The target is the antibiotic biosynthesis monooxygenase of a Steroidobacteraceae bacterium.

Target sequence: MYRIVWEYDVRPEQITQFEQVYSSEGLWAQFFRNSADYIGTELFRATGETRRYITLDRWRSRAAYEAFRKTFAADYAHLDEWCERLVEHERTLGVTDDGKD

Starting binder sequence: NSEEYKGELRIIAREAARNNDLGAVIKALDKLIEKYPDVPEVDGYAIGILILLVNKKDKPKLYDALKKVIPDPEEAEDVFAEVILSLN

Co-folded model of the target and the binder:
């Protein structure tokens, strides 16, 4: 299983929209569901924080994630650029890969 | 008129379903959001249209997701029906 962890500092006026876009049933999750090897996304809000969020994306394998990124590169870029309006900062905290595929 | 943005939304949704051009759809939705800054529902409708466009494989789940984003259930059903008819 391949896991990707992101951290976001969300613009205060965009929190509602950010949650709709980044939730487990939101825009990114629905986009990733074009791949049968996408497992899911979890959205976390930091305790005591109003604007800091973490997502955990789960894929069957790193190869599946990379294949999706290649197949949907143009759409991914358009969505990623559009989502910049929601956040002040985003960064990868890291990845984990248990190597099963 | 307070309902002009709905007509513009439906046009954008219909053209997006026909052309399958996410970049063009995003540009049109941004212009609409800018045109109606005092109508907070427009953001939710924009997200709903994008949700319907980005996943072509699981339309029943997309319908449920759309209903959570569009505040008015009758409008959600109207937008969903127009997009679904245009996609197939």
């Amino acid at each position: 299983m391949y896991r990707i962890v992101w951290e976001y500092d969300v613009r205060p006026e965009q929190i509602t929209q950010f949650e709709q876009v980044y939730s487990s049933e939101g825009l990114w999750a629905q986009f990733f569901r074009n791949s049968a090897d996408y497992i899911g996304t979890e959205l976390f809000r930091a305790t005591g924080e109003t604007r800091r969020y973490i997502t955990l994306d789960r894929w069957r394998s790193r190869a599946a994630y990379e294949a999706f990124r290649k197949t949907f590169a143009a759409d991914y870029a358009h969505l990623d650029e559009w989502c910049e309006r929601l956040v002040e900062h985003e960064r990868t905290l890291g990845v984990t890969d248990d190597g099963k595929d | 008129n307070s309902e002009e943005y709905k007509g513009e939304l439906r046009i954008i949704a219909r053209e997006a379903a026909r052309n399958n051009d996410l970049g063009a759809v995003i540009k049109a939705l941004d212009k609409l959001i800018e045109k109606y800054p005092d109508v907070p529902e427009v953001d939710g409708y924009a997200i709903g249209i994008l949700i319907l466009l980005v996943n072509k494989k699981d339309k029943p789940k997309l319908y449920d997701a759309l209903k959570k984003v569009i505040p008015d259930p009758e409008e959600a059903e109207d937008v969903f029906a127009e997009v679904i008819l245009s996609l197939n």

All structures and binding outcomes described here are computational predictions, computed by a model rather than measured.

Modelling I33V with K68R suggests poorer binding to the target. In the starting design, I33 in helix 2 only grazes target R85, and K68 in helix 4 grazes target Q20. The mutant cannot be placed reliably on the target, and these marginal contacts do not explain why. The starting design remains the current lead.

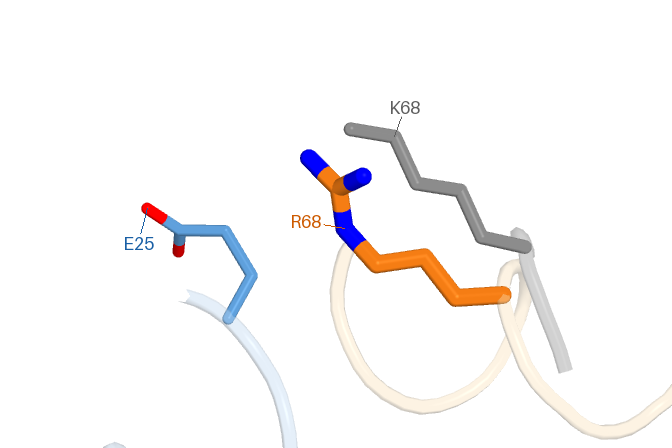
K68R near target E25, with the old side chain in gray, the new one in orange and target residues in blue. Dashes in these pictures mark polar contacts in a single prediction; the discussion ignores those that don't recur across predictions.

If I26T and G44D are introduced, the predicted verdict is improved binding. I26 in helix 2 lies against target H78, L79 and W82, whereas the smaller threonine keeps only W82. In helix 3, G44 has no lasting contact, and the aspartate lightly brushes target Q17 and Q20. Binder I33 also settles against target R85. A polar side chain may suit the neighboring glutamines, but neither mutation is tested alone. Both are carried forward into the current lead.

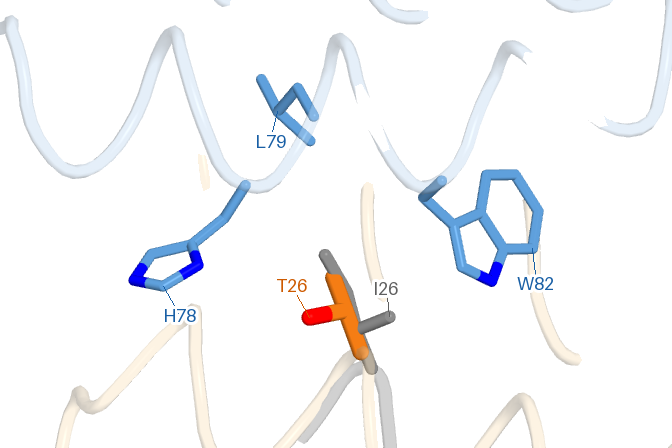
I26T with target H78, L79 and W82.

Were the binder to take on L29I and V69I, the expected result would be a large loss of binding. Isoleucine at 29 in helix 2 packs against target W82, which leucine only skims, and isoleucine at 69 in helix 4 just reaches target Q20. Binder I33, however, loses its packing on target R85. These small shifts hardly account for so large an effect. Neither mutation is kept.

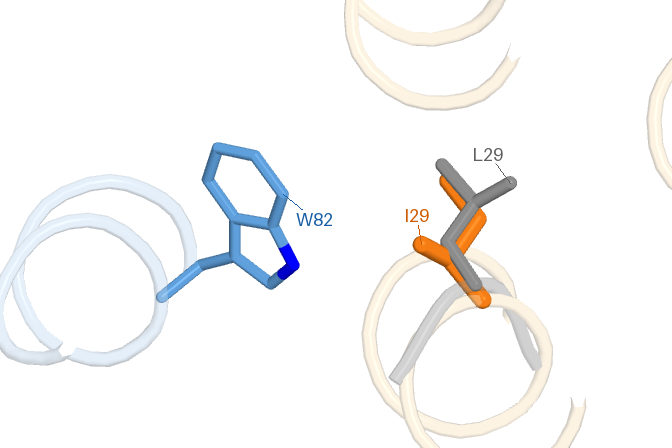
L29I beside target W82.

The prediction for L29M with V54T is a probable steep fall in affinity. L29 is peripheral, but V54 in helix 3 nestles among target L27, Q30, F31 and L79, and its backbone hydrogen-bonds to target N34. The mutant has no dependable bound pose. Threonine resembles valine in shape but would bring a hydroxyl into largely nonpolar surroundings, a plausible cost that cannot be separated from that of L29M. The current lead stands.

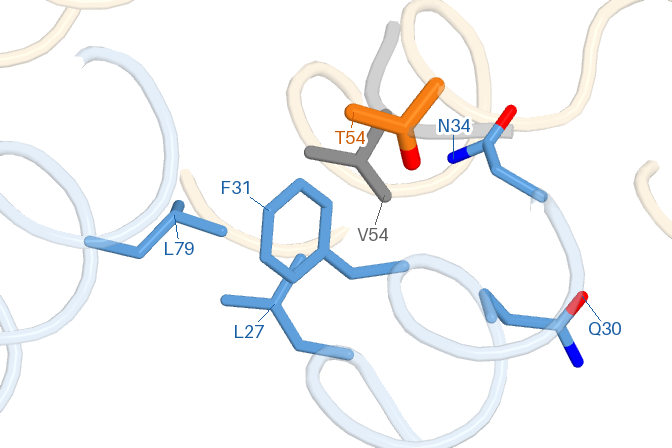
V54T overlaid on the earlier design's pose, with target L27, Q30, F31, N34 and L79.

Modelling I51L points to weaker binding. I51 in helix 3 rests on target L27, and leucine retains that contact while adding target Q30. At the same time, binder K61 comes close to target R33. Repulsion between these positive charges, or a poorer fit of the differently branched side chain, may outweigh the added packing. Isoleucine is retained.

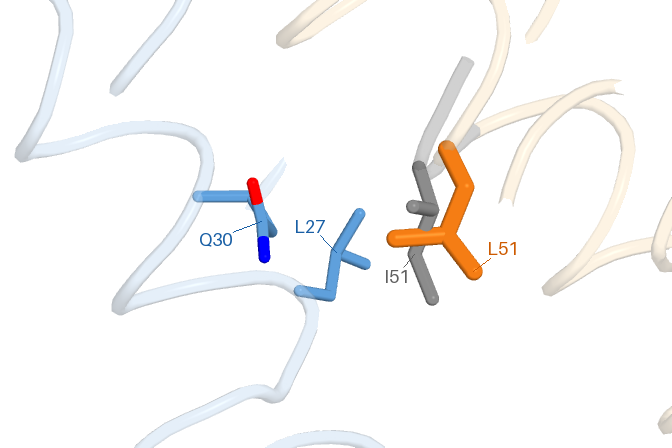
I51L with target L27 and Q30.

If G23N and I51W are introduced, binding is predicted to be severely impaired. G23 in helix 2 sits at the edge of target H78, while I51 packs against target L27. No convincing complex emerges for the mutant. Tryptophan may be too bulky for a position where even leucine is disfavored, although the asparagine could also contribute. Both mutations are discarded.

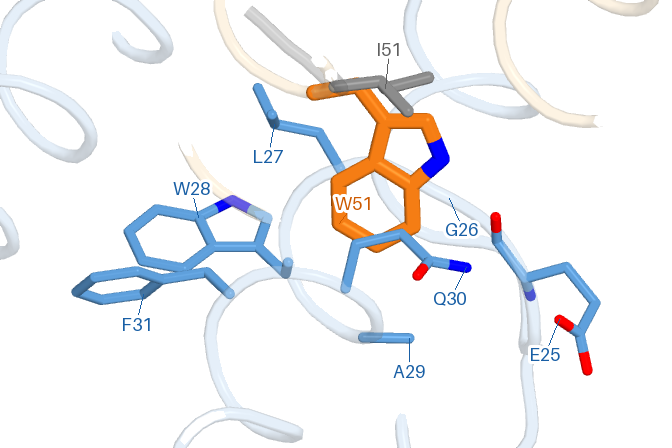
I51W overlaid on the earlier design's pose, with target residues E25 through F31.

Were the binder to acquire D43M and L53M, both in helix 3, the computed result would be stronger binding. D43 packs on target Q17 and forms a salt bridge with target R85. Methionine gives up the charge pair but lies along Q17, W82 and R85, so its flexible nonpolar chain may cover this surface better. Position 53 has no persistent target contact as either residue. Binder I33 shifts from target R85 to W82, and binder L50 gains target L79. The contacts point to M43, though its effect is not isolated, and both mutations join the current lead.

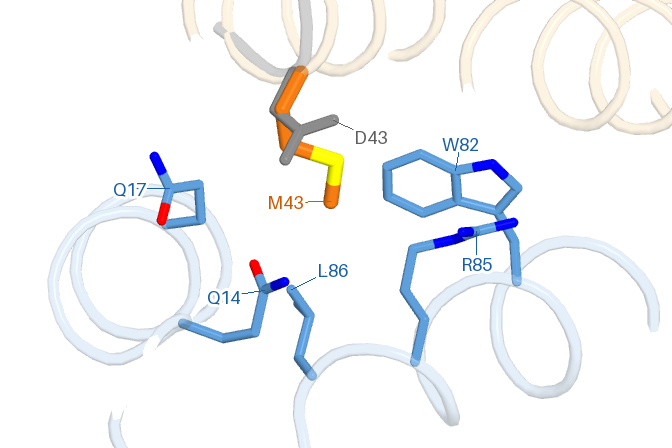
D43M with target Q14, Q17, W82, R85 and L86.

For L22Y with N55L, the forecast is probably much lower affinity. L22 in helix 2 fits against target D75, H78 and L79, and N55, in the loop after helix 3, hydrogen-bonds to target Q30. The mutant's position on the target is uncertain. Leucine cannot make that side-chain hydrogen bond, and tyrosine may fit poorly in the space L22 occupies. The pair is not adopted.

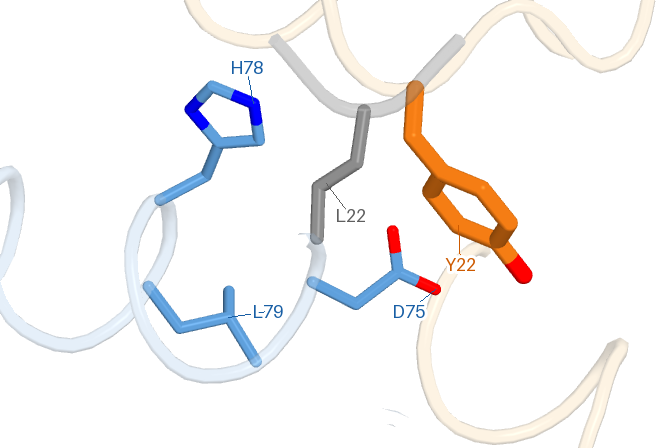
L22Y overlaid on the earlier design's pose, with target D75, H78 and L79.

Modelling L29M with L50E suggests far poorer binding. L29 makes only glancing contact with target W82, whereas L50 in helix 3 sits against the hydrophobic cluster of target L27, L79 and W82. No reliable pose is obtained. Burying a carboxylate there would probably be costly, but L29M also appears in an earlier unfavorable mutant and cannot be cleared. The current lead is unchanged.

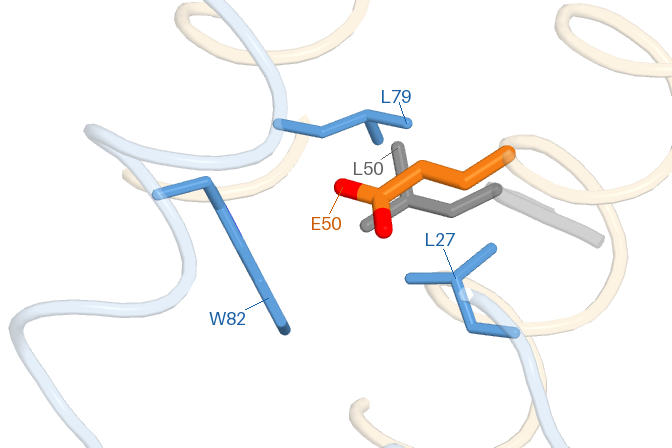
L50E overlaid on the earlier design's pose, with target L27, L79 and W82.

If M43R and L50E are introduced, the computed verdict is a major impairment of binding. Both replace nonpolar side chains that touch target W82 with charged ones, and the mutant has no well-defined placement. Arginine at 43 would also lie near the positive charge of target R85. The recurrence of L50E strengthens the case against a charge at 50 and leaves the effect of M43R unresolved. Neither is carried forward.

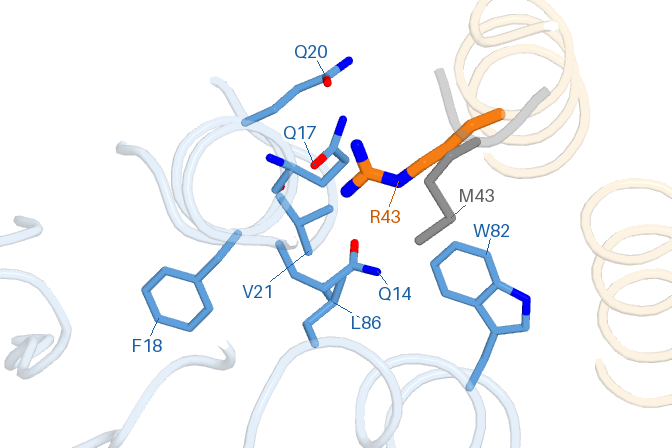
M43R overlaid on the earlier design's pose, with nearby target residues including Q17, V21, W82 and L86.

Were the binder to take on K68S, essentially no change in binding would be expected. Neither lysine nor serine at this helix 4 position holds a contact with the target, consistent with the lysine now lying outside the interface. The current lead keeps K68.

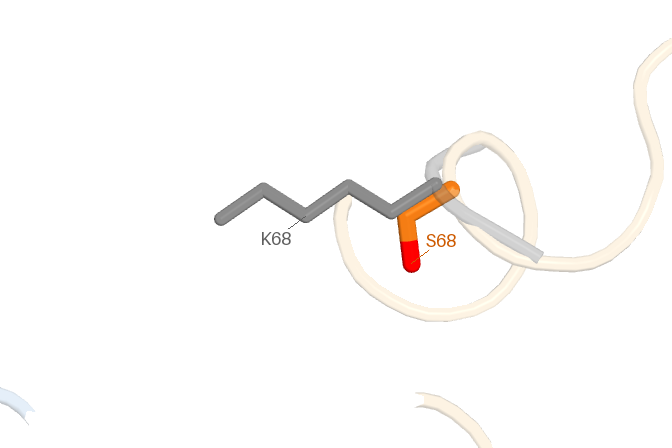
K68S, with no target residue close enough to be drawn.

The prediction for T26Y with I33Y is a likely large drop in affinity. T26 and I33 both pack on target W82 from helix 2, and the mutant yields no trustworthy complex. Large aromatic rings at these positions may crowd the tryptophan and keep the helix from seating, although either mutation could be responsible. Both are set aside.

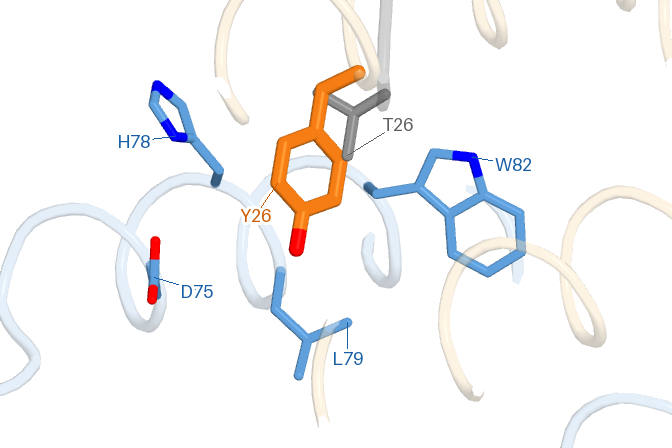
T26Y with target D75, H78, L79 and W82.

Modelling V25I indicates better binding to the target. Position 25 in helix 2 makes no sustained target contact as valine or isoleucine, so the contacts do not explain the gain. The extra methylene group may improve packing within the binder and steady the helix that faces the target. The mutant becomes the current lead.

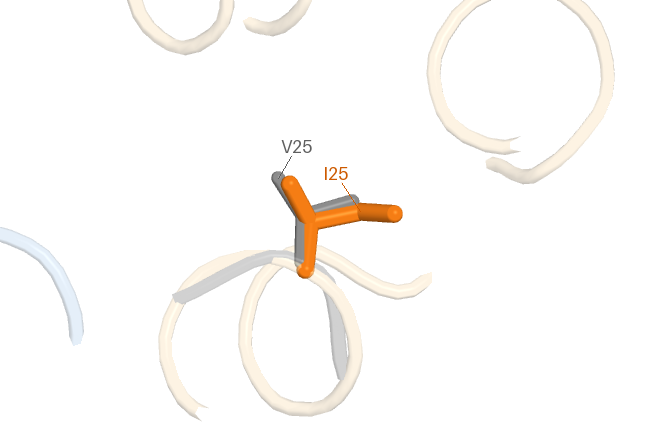
V25I, with no target residue near enough to be drawn.

If G23Q and A46T are introduced, the predicted verdict is weaker binding. Glutamine at 23 packs on target H78, which glycine scarcely reaches, and threonine at 46 in helix 3 touches target W82, as alanine does. Elsewhere, binder I33 loses target W82 and binder L50 loses target L79. The larger side chains may prop the helices away from the hydrophobic surface. G23 and A46 are retained.

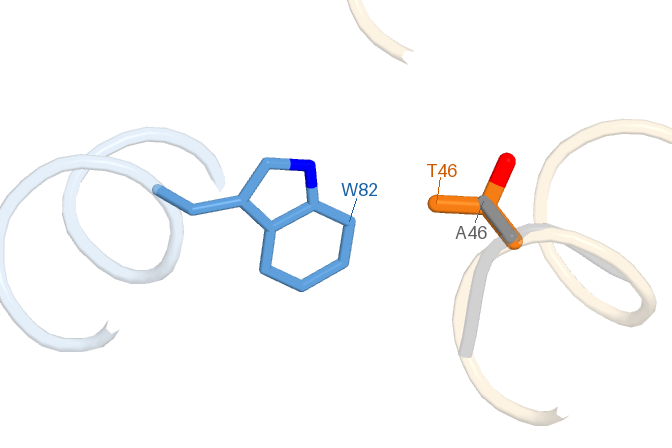
A46T beside target W82.

Were the binder to acquire D30E and I47L, a large loss of binding would be expected. D30 in helix 2 hydrogen-bonds to target W82 and forms a salt bridge with target R85. Glutamate preserves the salt bridge but merely packs on the tryptophan. I47 in helix 3 spans target Q17, Q20, V21 and W82, whereas leucine touches V21 and L27. Binder I51 gains target Q30, but binder M43 loses target R85 and binder L50 loses target L79. Both mutations conserve chemistry, which suggests that side-chain length and branching matter around W82. Neither is kept.

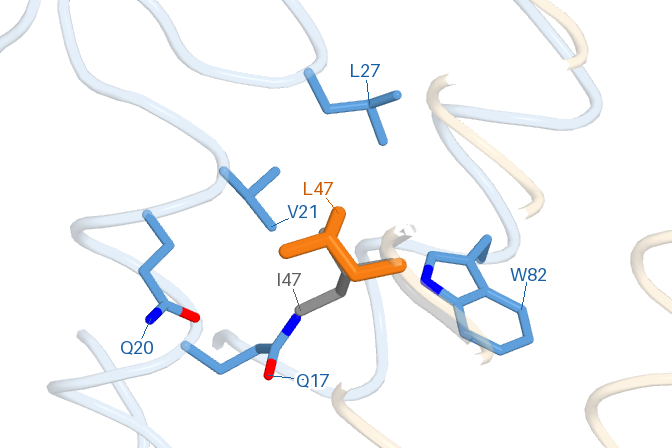
I47L with target Q17, Q20, V21, L27 and W82.

For L22F with L50A, the forecast is probably a sharp decline in affinity. Phenylalanine at 22 keeps target D75 and L79 but loses H78, and alanine at 50 keeps target L27 and W82 but no longer reaches L79. Binder L29 gains packing on target W82. Shortening L50 likely leaves a gap over the hydrophobic cluster, though the phenylalanine may share the cost. The current lead stays in place.

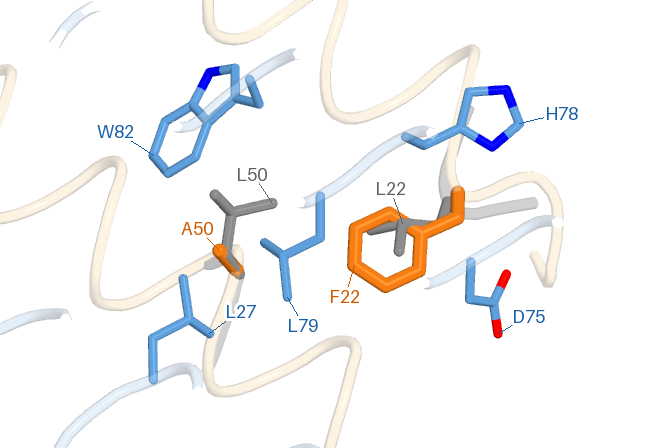
L22F and L50A with target L27, D75, H78, L79 and W82.

Modelling L22V with N55Q suggests reduced binding. Valine at 22, like phenylalanine, loses target H78, and glutamine at 55 packs on target Q30 without the hydrogen bond made by asparagine. Binder D44 gains a hydrogen bond to target Q17, binder V54 packs on target L79, and binder K56 forms a salt bridge with target D75. These gains apparently do not offset the losses, which also include binder I47 on target Q20 and binder L50 on target L79. The mutant is not adopted.

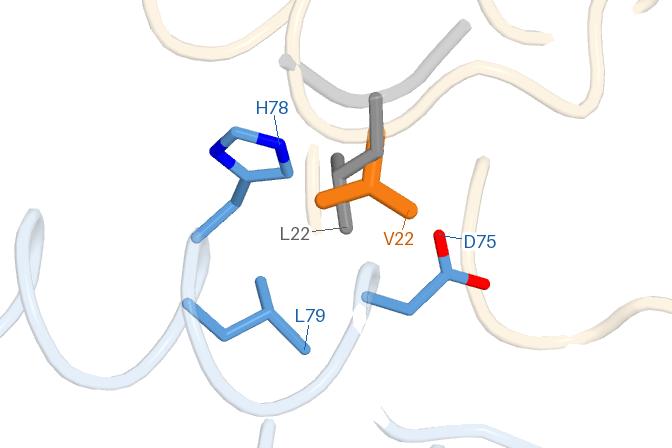
L22V with target D75, H78 and L79.

If L22W and V54R are introduced, binding is predicted to be greatly impaired. L22 packs on target D75, H78 and L79, and V54 on target L27, Q30 and F31. The mutant cannot be positioned with confidence. Tryptophan may overfill the first site, and arginine would put a long, charged chain into the largely nonpolar second one. The current lead is retained.

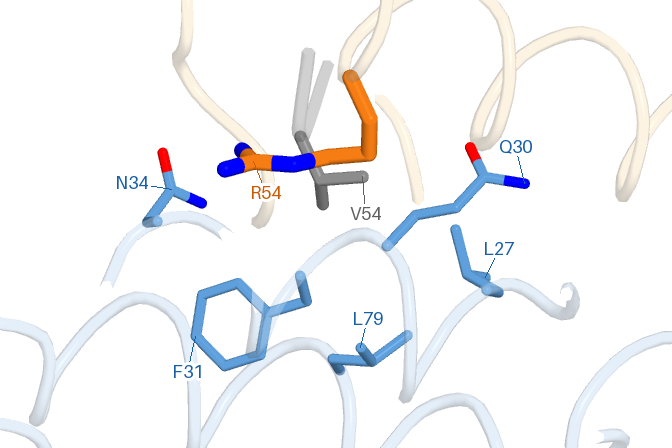
V54R overlaid on the earlier design's pose, with target L27, Q30, F31, N34 and L79.

The best design overall carries V25I, I26T, D43M, G44D and L53M. It is predicted to bind far better than the starting design, and its interface is modelled with confidence.

Final binder sequence: NSEEYKGELRIIAREAARNNDLGAITKALDKLIEKYPDVPEVMDYAIGILILMVNKKDKPKLYDALKKVIPDPEEAEDVFAEVILSLN

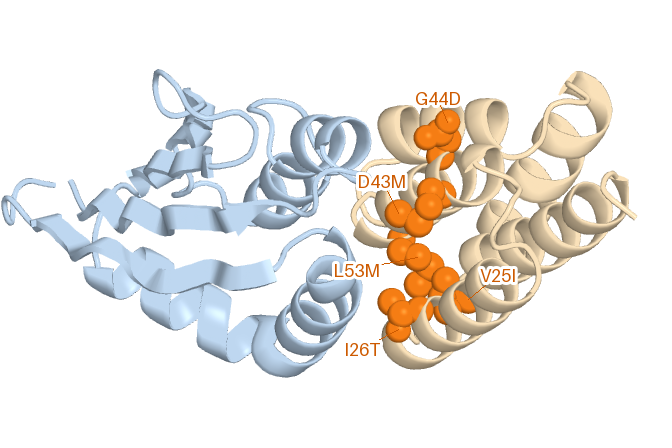
The whole final complex, with the target in pale blue, the binder in pale orange and side chains that differ from the start as orange spheres.

The predictions favor a binder whose helices 2 and 3 enclose target W82 and cover the adjoining hydrophobic surface of target V21, L27, F31 and L79. Binder M43, I47, L50, I51 and V54 supply aliphatic or methionine packing along helix 3, while binder L22 fits against target D75, H78 and L79. Around W82, the favored binder residues are a compact threonine at 26, alanine at 46 and isoleucine at 33. Short polar side chains complete the interface, with binder D30 engaging target W82 and R85, and binder N55 hydrogen-bonding to target Q30. Isoleucine at binder position 25 is predicted to help without touching the target.

The predictions disfavor bulky aromatics at binder positions 22, 26, 33 and 51, charged or polar groups at 50 and 54, shortening of L22 or L50, and enlargement of G23 or A46. Most of these preferences rest on paired mutations and are therefore tentative. Even exchanges between isoleucine and leucine can lower predicted affinity, and an added contact is no assurance of a gain, particularly when packing on target L79 and W82 is lost elsewhere.